Designing a minibinder against a putative N-acetyl-muramidase

The target is a putative N-acetyl-muramidase from Streptococcus hyointestinalis.

Target sequence: MFVFVTPLVVHREGLSAQEKAETSQTKTAFIKSIAPASQELAKAYGIKPSIIIAQASLESDFGRTLLARRYDNLFNSKALTGEAFIKLRDSNGQLVSYARYKSYQESISAYLAQLKAGQVGNSNSYKLFVANKNVNTLADVLQSSGFSTSKTYAKELKSIIKTYQLTDYDK

Starting binder sequence: MSAEDRFLDLVLDRYEAEGGPSLSDEQIFDLIAEVYDEVYEDELEGLDLAADERRFKRAVRKAYRRIRAARRAR

The predicted pose of the binder on its target:
């Protein structure tokens, strides 16, 4: 493979090595931007920050979704009664009132509160986060308990945790 | 001119105006996302999230390629 790219390398399908490196840098910047809030808030709920960072990254495509960019909504959280919202269609074509937050910290705080209240997942989901201190085990348990309908949920969370060494934030 | 063509042209104009090669990758992403949201602003009510995600990812990829082409021309 030639280091100095010929026109043929520039025309390759998918992302070039340079494009992949640039995308990786923006993903790392996103993680760094949410890490302090994730560490503070998850700790207060007895949850490992790494799983919260992984979920935020997965659900918001590292801050690149419309909900994350415009409304600081990292978890696709639905608006509670009285909250500011935007109505958008979900993957089933259903019109949903999504929450509009003023910061990523507000989104993380709301997610953790809703998780503890049994408003995300089911009434047992919060206990799974608290009881499972190994976040890779937790990812498997979340998938097997139906926390997400995605058949690749656990694999994607574990891949993000490994790729970005997110357990370093659990110290 | 298509919305996509306006988007790509505006991205390049703003990239050059805001510092061009001196911009970090994070700064470049931020300006791409701002321009995208400006160009597609009046489509928000009832927007299909999955469709927008696909369009945004494609737009970002094309924007980076336009910027790299501009860098090579320097």
């Amino acid at each position: 493979m030639f280091v100095f790219v010929t026109p043929l390398v520039v025309h390759r399908e998918g992302l070039s090595a340079q494009e992949k490196a640039e995308t990786s840098q923006t993903k790392t910047a996103f993680i760094k931007s949410i890490a302090p809030a994730s560490q503070e808030l998850a700790k207060a709920y007895g949850i490992k920050p790494s799983i919260i960072i992984a979920q935020a990254s997965l659900e918001s495509d590292f801050g690149r979704t419309l909900l994350a960019r415009r409304y600081d909504n990292l978890f696709n959280s639905k608006a509670l009664t009285g909250e500011a919202f935007i109505k958008l269609r979900d993957s089933n074509g259903q019109l949903v009132s999504y929450a509009r937050y003023k910061s990523y910290q507000e989104s993380i705080s709301a997610y953790l509160a809703q998780l503890k209240a049994g408003q995300v997942g089911n009434s047992n989901s919060y206990k799974l986060f608290v009881a499972n201190k190994n976040v890779n085990t937790l990812a498997d348990v979340l998938q097997s308990s139906g926390f997400s309908t995605s058949k690749t949920y656990a694999k994607e969370l574990k891949s993000i945790i490994k790729t970005y060494q997110l357990t370093d934030y659990d110290k | 001119m298509s919305a996509e063509d306006r988007f790509l042209d505006l991205v390049l104009d703003r990239y050059e105006a805001e510092g061009g090669p001196s911009l970090s990758d994070e700064q470049i992403f931020d300006l791409i996302a701002e321009v995208y949201d400006e160009v597609y602003e009046d489509e928000l009510e009832g927007l299909d999230l999955a469709a927008d995600e696909r369009r945004f990812k494609r737009a970002v990829r094309k924007a980076y390629r336009r910027i790299r082409a501009a860098r090579r021309a320097r």

All structures and outcomes here are computed predictions, and none has been tested by experiment.

1. What happens when the starting binder takes A33L and L44F? Result: The mutant scores below the start, which remains the running best. Both changes lie in helix 2. L33 rests against target R69, which alanine only grazed, and F44 meets target L66 as leucine did. Binder D37, however, no longer lies against target R70. The added bulk may unsettle the helix, though neither change can be blamed alone.

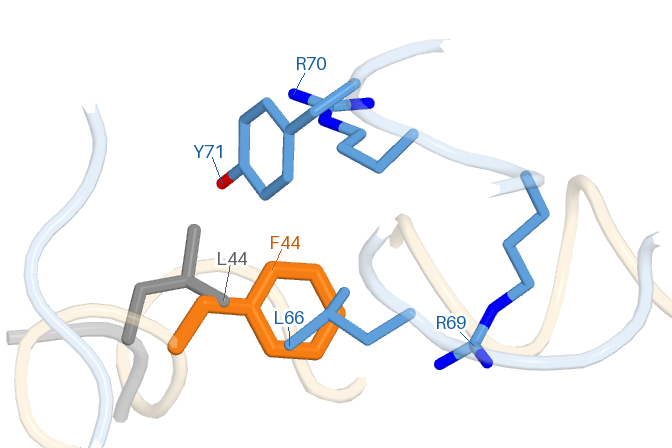
Binder change L44F is shown near target L66, R69, R70 and Y71, with the old side chain in gray, the new one in orange and target residues in blue. These views use one predicted model apiece and draw its polar contacts as dashes; the discussion ignores those that don't recur across predictions.

2. How does D25V fare in helix 2? Result: It is predicted to improve binding and becomes the running best. Binder D25 held a negative charge near target E22, whereas valine touches E22 without one, so relief of repulsion is the likely reason. Binder Y64 also gains a hydrogen bond to E22, while contacts from binder F29 to target R64 and binder R68 to target Q18 drop away.

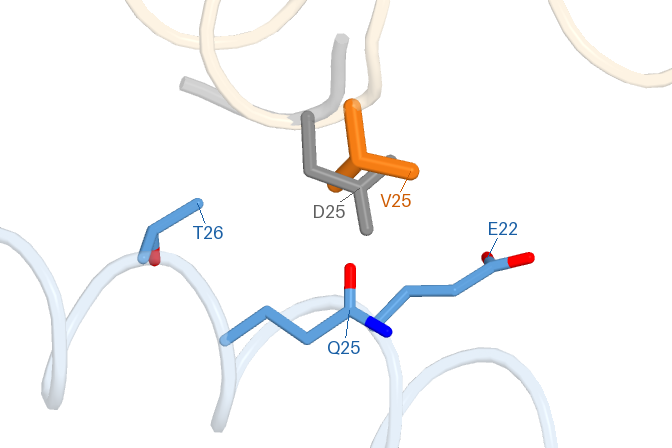
Binder change D25V is shown beside target E22, Q25 and T26.

3. What do F56I and K57T do in helix 3? Result: The mutant scores far below the running best. Binder F56 lay against target R64 and R69, and binder K57 formed a salt bridge with target D61. With ring and charge both removed, the binder cannot be placed reliably, so there are no new contacts to interpret.

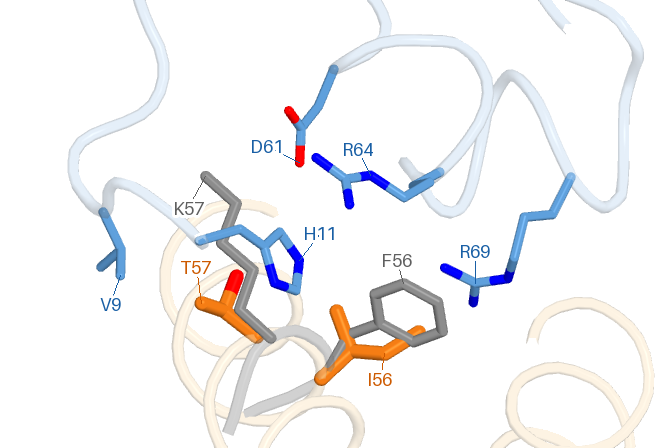
Binder changes F56I and K57T appear with target V9, H11, D61, R64 and R69.

4. What is the effect of F29T in helix 2? Result: It underperforms the running best in silico. Threonine still reaches target T26, but binder E26 leaves target A29 and binder Y64 loses its hydrogen bond to target E22. New contacts with target L66 and R69 do not compensate. A small polar side chain probably fills this site less well than a phenyl ring.

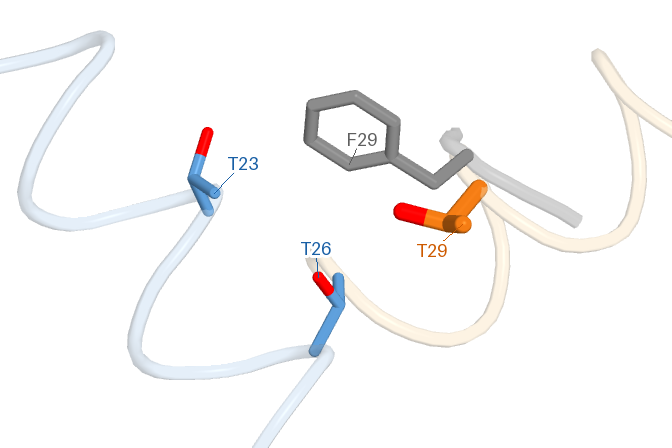
Binder change F29T is drawn next to target T23 and T26.

5. What if helix 3 carries F56E and K57H? Result: The pair is predicted to impair binding severely. Again no dependable arrangement of the complex emerges. Glutamate might seem a good partner for target R64 and R69, but this mutant gives up both the ring that lay against them and the lysine that paired with target D61. Either loss could be responsible.

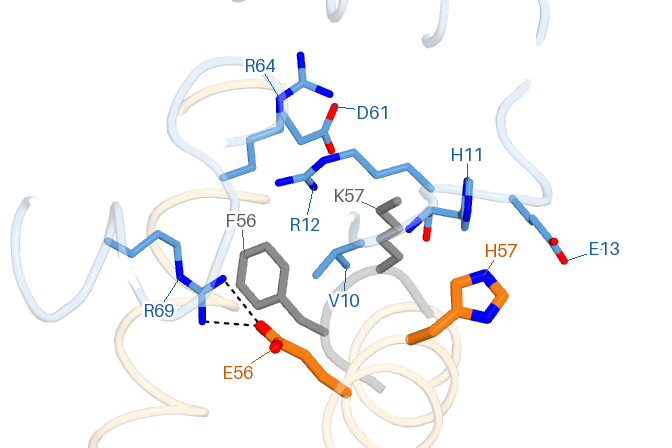
Binder changes F56E and K57H are shown among target residues including D61, R64 and R69.

6. How do E53N and Y64F perform in helix 3? Result: They outperform the running best in silico, and both are carried forward. Binder E53 only brushed target T65, while N53 sits against it and hydrogen-bonds to the backbone of target L66. Removing an acid near target D61 may also help. F64 keeps touching target E22 but gives up tyrosine's hydrogen bond. Elsewhere, binder F29 regains target R64, binder Y36 meets target R69, and binder R61 pairs with target E19. The credit cannot be divided between the changes.

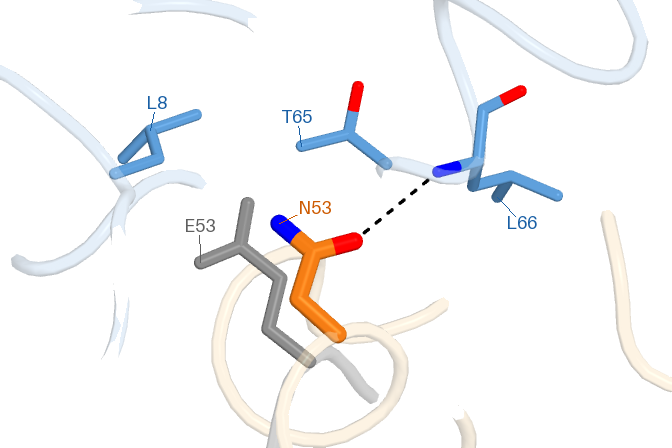
Binder change E53N appears alongside target L8, T65 and L66.

7. What comes of D37P in helix 2 with F56M in helix 3? Result: This mutant scores below the running best. Binder D37 made a salt bridge to target R69 and a backbone hydrogen bond to target R70. Proline, which tends to disrupt helices, merely grazes R70. M56 keeps target R69 but loses target R64. New salt bridges from binder E41 to target R69 and R70 apparently fail to cover these losses.

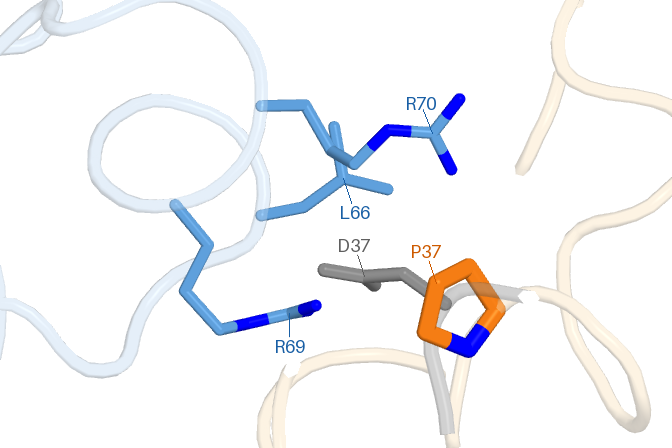
Binder change D37P is shown with target L66, R69 and R70.

8. Where do A33W in helix 2 and R61I in helix 3 leave the design? Result: Predicted binding is weaker than for the running best. W33 makes fuller contact with target R69 than alanine did, while I61 trades a salt bridge with target E19 for nonpolar contact with target L15. The lost charge pair may matter, as may bulk at binder position 33, which mutant 1 also had.

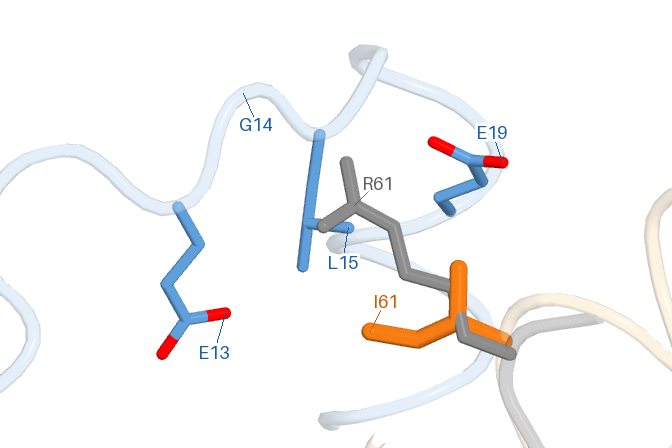
Binder change R61I is drawn near target E13, G14, L15 and E19.

9. How does the binder respond to F29L and N53Q? Result: It underperforms the running best in silico. In helix 2, L29 touches target T26 but no longer target R64. In helix 3, the longer Q53 stays against target T65 and hydrogen-bonds to target D61 instead of the target L66 backbone. Binder R61 also loses its salt bridge to target E19. The missing ring is a plausible cause, given F29T, but is not isolated here.

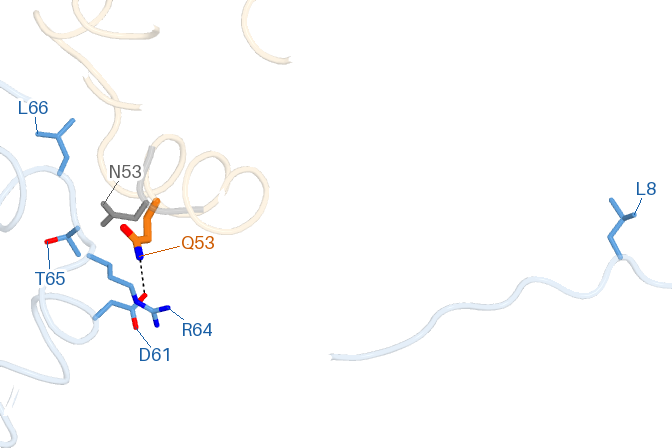
Binder change N53Q appears with target L8, D61, R64, T65 and L66.

10. What does R68K do in helix 3? Result: It scores about level with the running best and is not kept. Lysine preserves the contact with target Q18 and the salt bridge to target E22, while target E19 loses its bridges to binder positions 68 and 61. Pairing with E19 therefore seems dispensable in this setting.

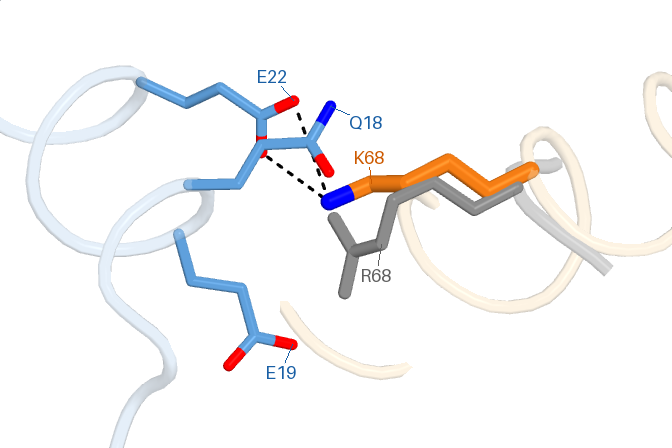
Binder change R68K is shown beside target Q18, E19 and E22.

11. How does R65K, in the same helix, compare? Result: Predicted binding is essentially unchanged, and the running best keeps its arginine. Binder R65 formed a salt bridge with target E19, whereas lysine finds no lasting partner. This again suggests that an individual bridge to E19 adds little.

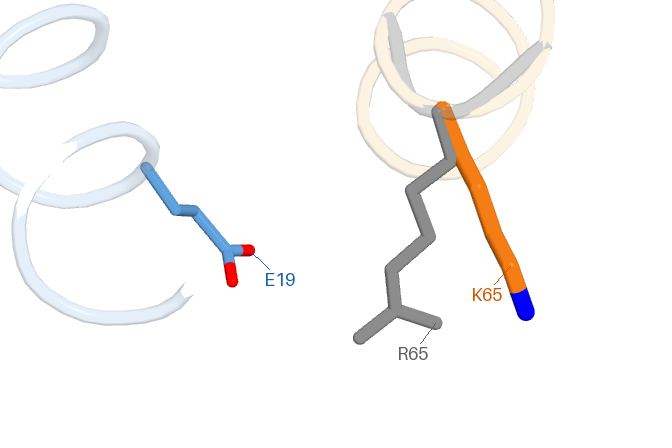
Binder change R65K is drawn with target E19.

12. What follows from E18R in helix 1 and L44Y in helix 2? Result: The mutant scores above the running best and replaces it. Binder L44 had come to rest against target R70. Y44 instead lies on target L66 and hydrogen-bonds to target R69, a good match for a ring with a polar tip. Target R70 gains a salt bridge with binder E41 and loses its hydrogen bond to the backbone of binder D37. Binder position 18 makes no persistent target contact before or after, so tyrosine is the likelier contributor, though it is not tested alone.

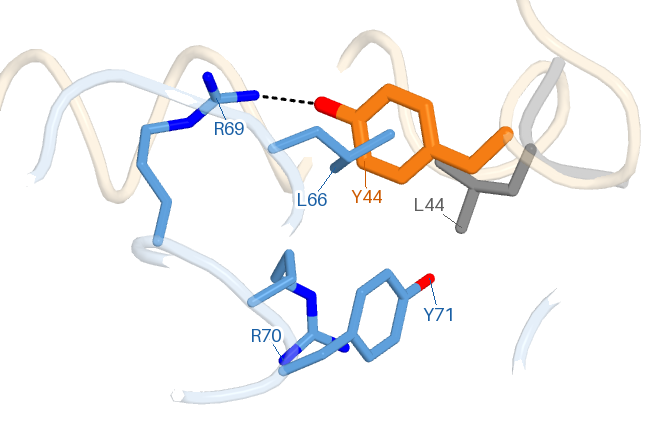
Binder change L44Y appears near target L66, R69, R70 and Y71.

13. What happens with F29Y and Y36K in helix 2? Result: They are predicted to impair binding greatly. Y29 retains target T26 but loses target R64. Binder Y36 leaned on target R69, and lysine now brings a positive charge close to that arginine, probably repelling it. The hydrogen bond from binder Y44 to R69 also disappears, as does the contact of binder D37 with target R70.

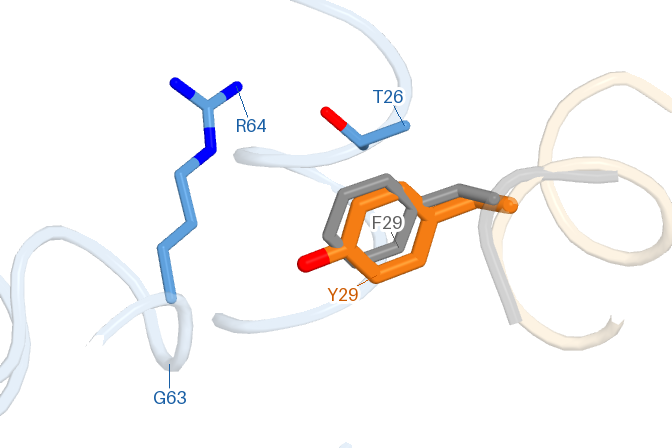
Binder change F29Y is shown next to target T26, G63 and R64.

14. How do E34T in helix 2 and F64R in helix 3 fare? Result: The mutant roughly matches the running best in silico and is not adopted. Neither residue at binder position 34 engages the target consistently. Binder R64 keeps the contact with target E22 and adds a hydrogen bond to target T26. Any benefit may be offset because binder K57 now sits near the similarly charged target R64 and binder R68 leaves target Q18.

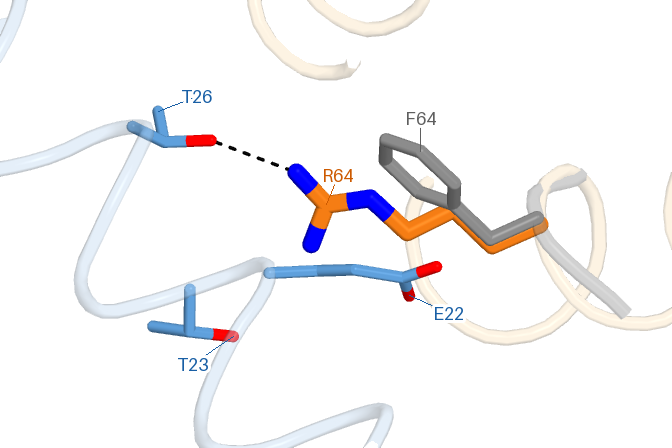
Binder change F64R is drawn beside target E22, T23 and T26.

15. What if F29L is paired with the loop change D48Q? Result: The mutant falls far below the running best in silico. Q48 engages target R89, which aspartate only skimmed, and hydrogen-bonds to the backbone of target D90 and S91. But the binder settles in a different position: L29 abandons target T26 and R64 for target R69, which also draws in binder E26, D30 and A33. Contacts with target Q25 and A29 vanish, suggesting that the new bonds come at the expense of how helix 2 is seated.

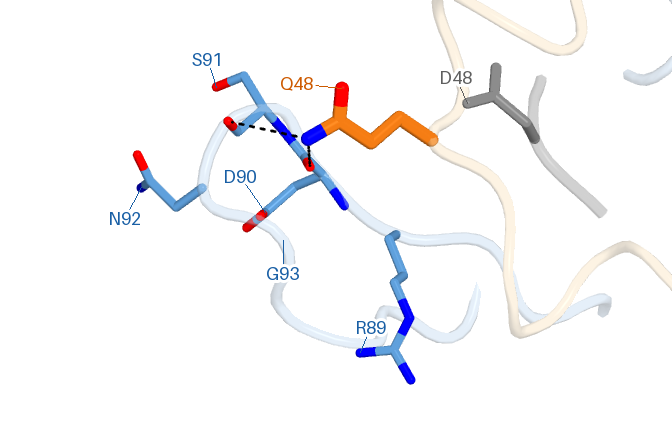
Binder change D48Q appears with target R89, D90, S91, N92 and G93.

16. What is the effect of L47A in the loop and L49I in helix 3? Result: The mutant scores about the same as the running best, which stays in place. Both positions keep their backbone hydrogen bonds to target R89, which need no particular side chain. I49 retains target L67 and adds contacts with target L88, R89 and Y98. These gains may be balanced by the lost links from binder E41 to target R70 and binder Y44 to target R69.

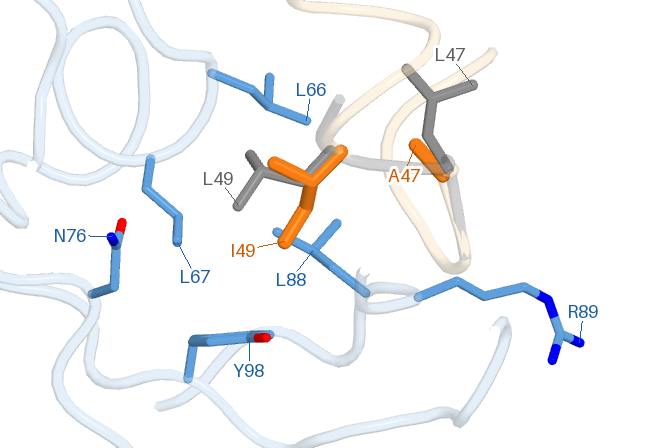
Binder changes L47A and L49I are shown among target L66, L67, N76, L88, R89 and Y98.

17. How does L47Y in the loop perform with F56I in helix 3? Result: It underperforms the running best in silico by a wide margin. Y47 keeps the backbone bond to target R89 and reaches target L66, while binder Y44 loses both L66 and its hydrogen bond to target R69. I56 touches R69 but not target R64. Competition between the tyrosines and loss of the binder's F56 ring are both plausible causes.

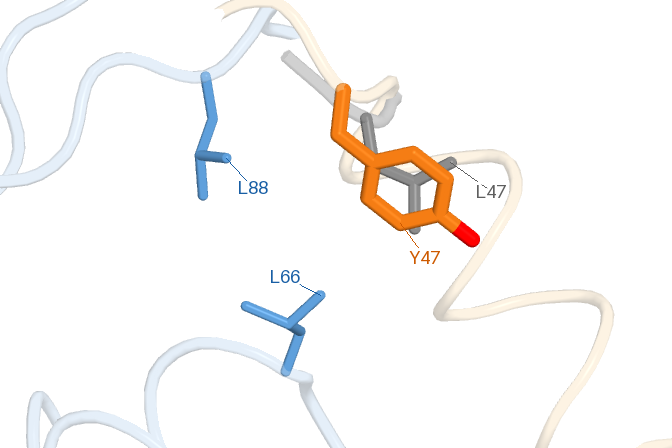
Binder change L47Y is drawn near target L66 and L88.

18. What do E41Y in helix 2 and R68L in helix 3 bring? Result: A large loss of binding is predicted. Y41 exchanges a salt bridge with target R70 for contact with target L66 and R70 and a hydrogen bond to target Y71, while binder Y44 loses its hold on target L66 and R69. L68 touches target Q18 and E22 but cannot form arginine's salt bridges to target E19 and E22. Since lysine was tolerated there, the missing positive charge may contribute.

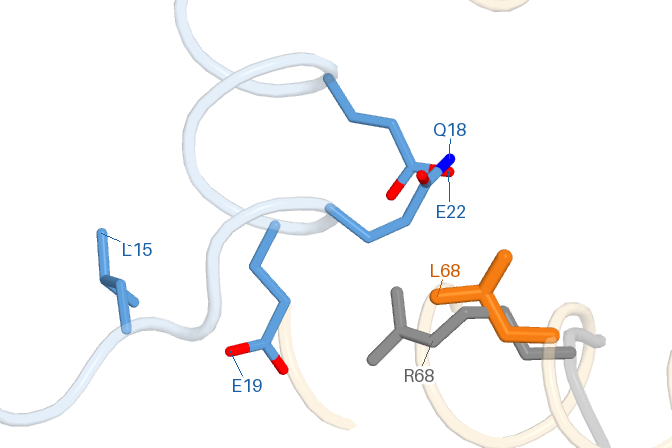
Binder change R68L appears beside target L15, Q18, E19 and E22.

The best design overall is mutant 12, which carries E18R, D25V, L44Y, E53N and Y64F. It scores far above the start, and its interface is predicted with confidence.

Final binder sequence: MSAEDRFLDLVLDRYEARGGPSLSVEQIFDLIAEVYDEVYEDEYEGLDLAADNRRFKRAVRKAFRRIRAARRAR

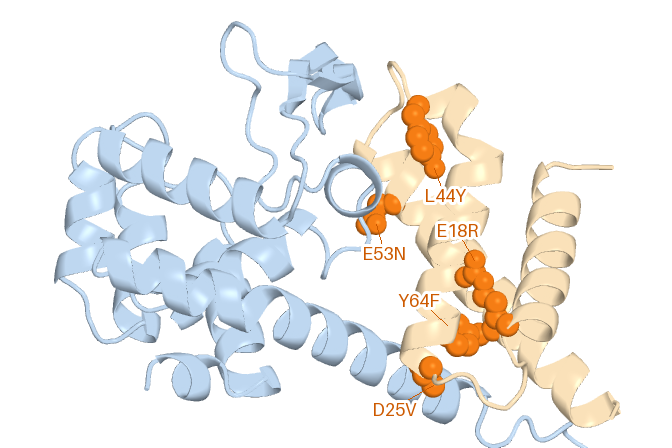
The whole final complex is shown with the target in pale blue, the binder in pale orange and side chains that differ from the start as orange spheres.

What does this target want from a binder? The predictions favor aromatic rings against its arginines: binder F29 on target T26 and R64, binder F56 on target R64 and R69, and binder Y36 and Y44 around R69, with Y44 also covering target L66. Binder acids D37, D52 and E41 complete this patch by pairing with target R69 or R70. Every mutant that replaces F29 or F56 scores lower, although only F29T is tested alone.

Near the target's acids, the predictions favor neutral or positive side chains. Target E22 suits valine at binder position 25 and arginine or lysine at 68. Target D61 pairs with binder K57 and, in the final model, hydrogen-bonds to binder N53. Binder G46, L47 and L49 hold target strand residues K87 and R89 through the backbone, and the L47A and L49I pair is tolerated, as is the loss of some salt bridges to target E19.

The predictions argue against replacing binder F29 or F56 and against an acid facing target E22. Less certainly, because the evidence comes from paired changes, they also disfavor lysine at binder position 36, proline at 37, a nonpolar residue at 68, extra bulk at 33, and tyrosines at 41 or 47 that may displace Y44.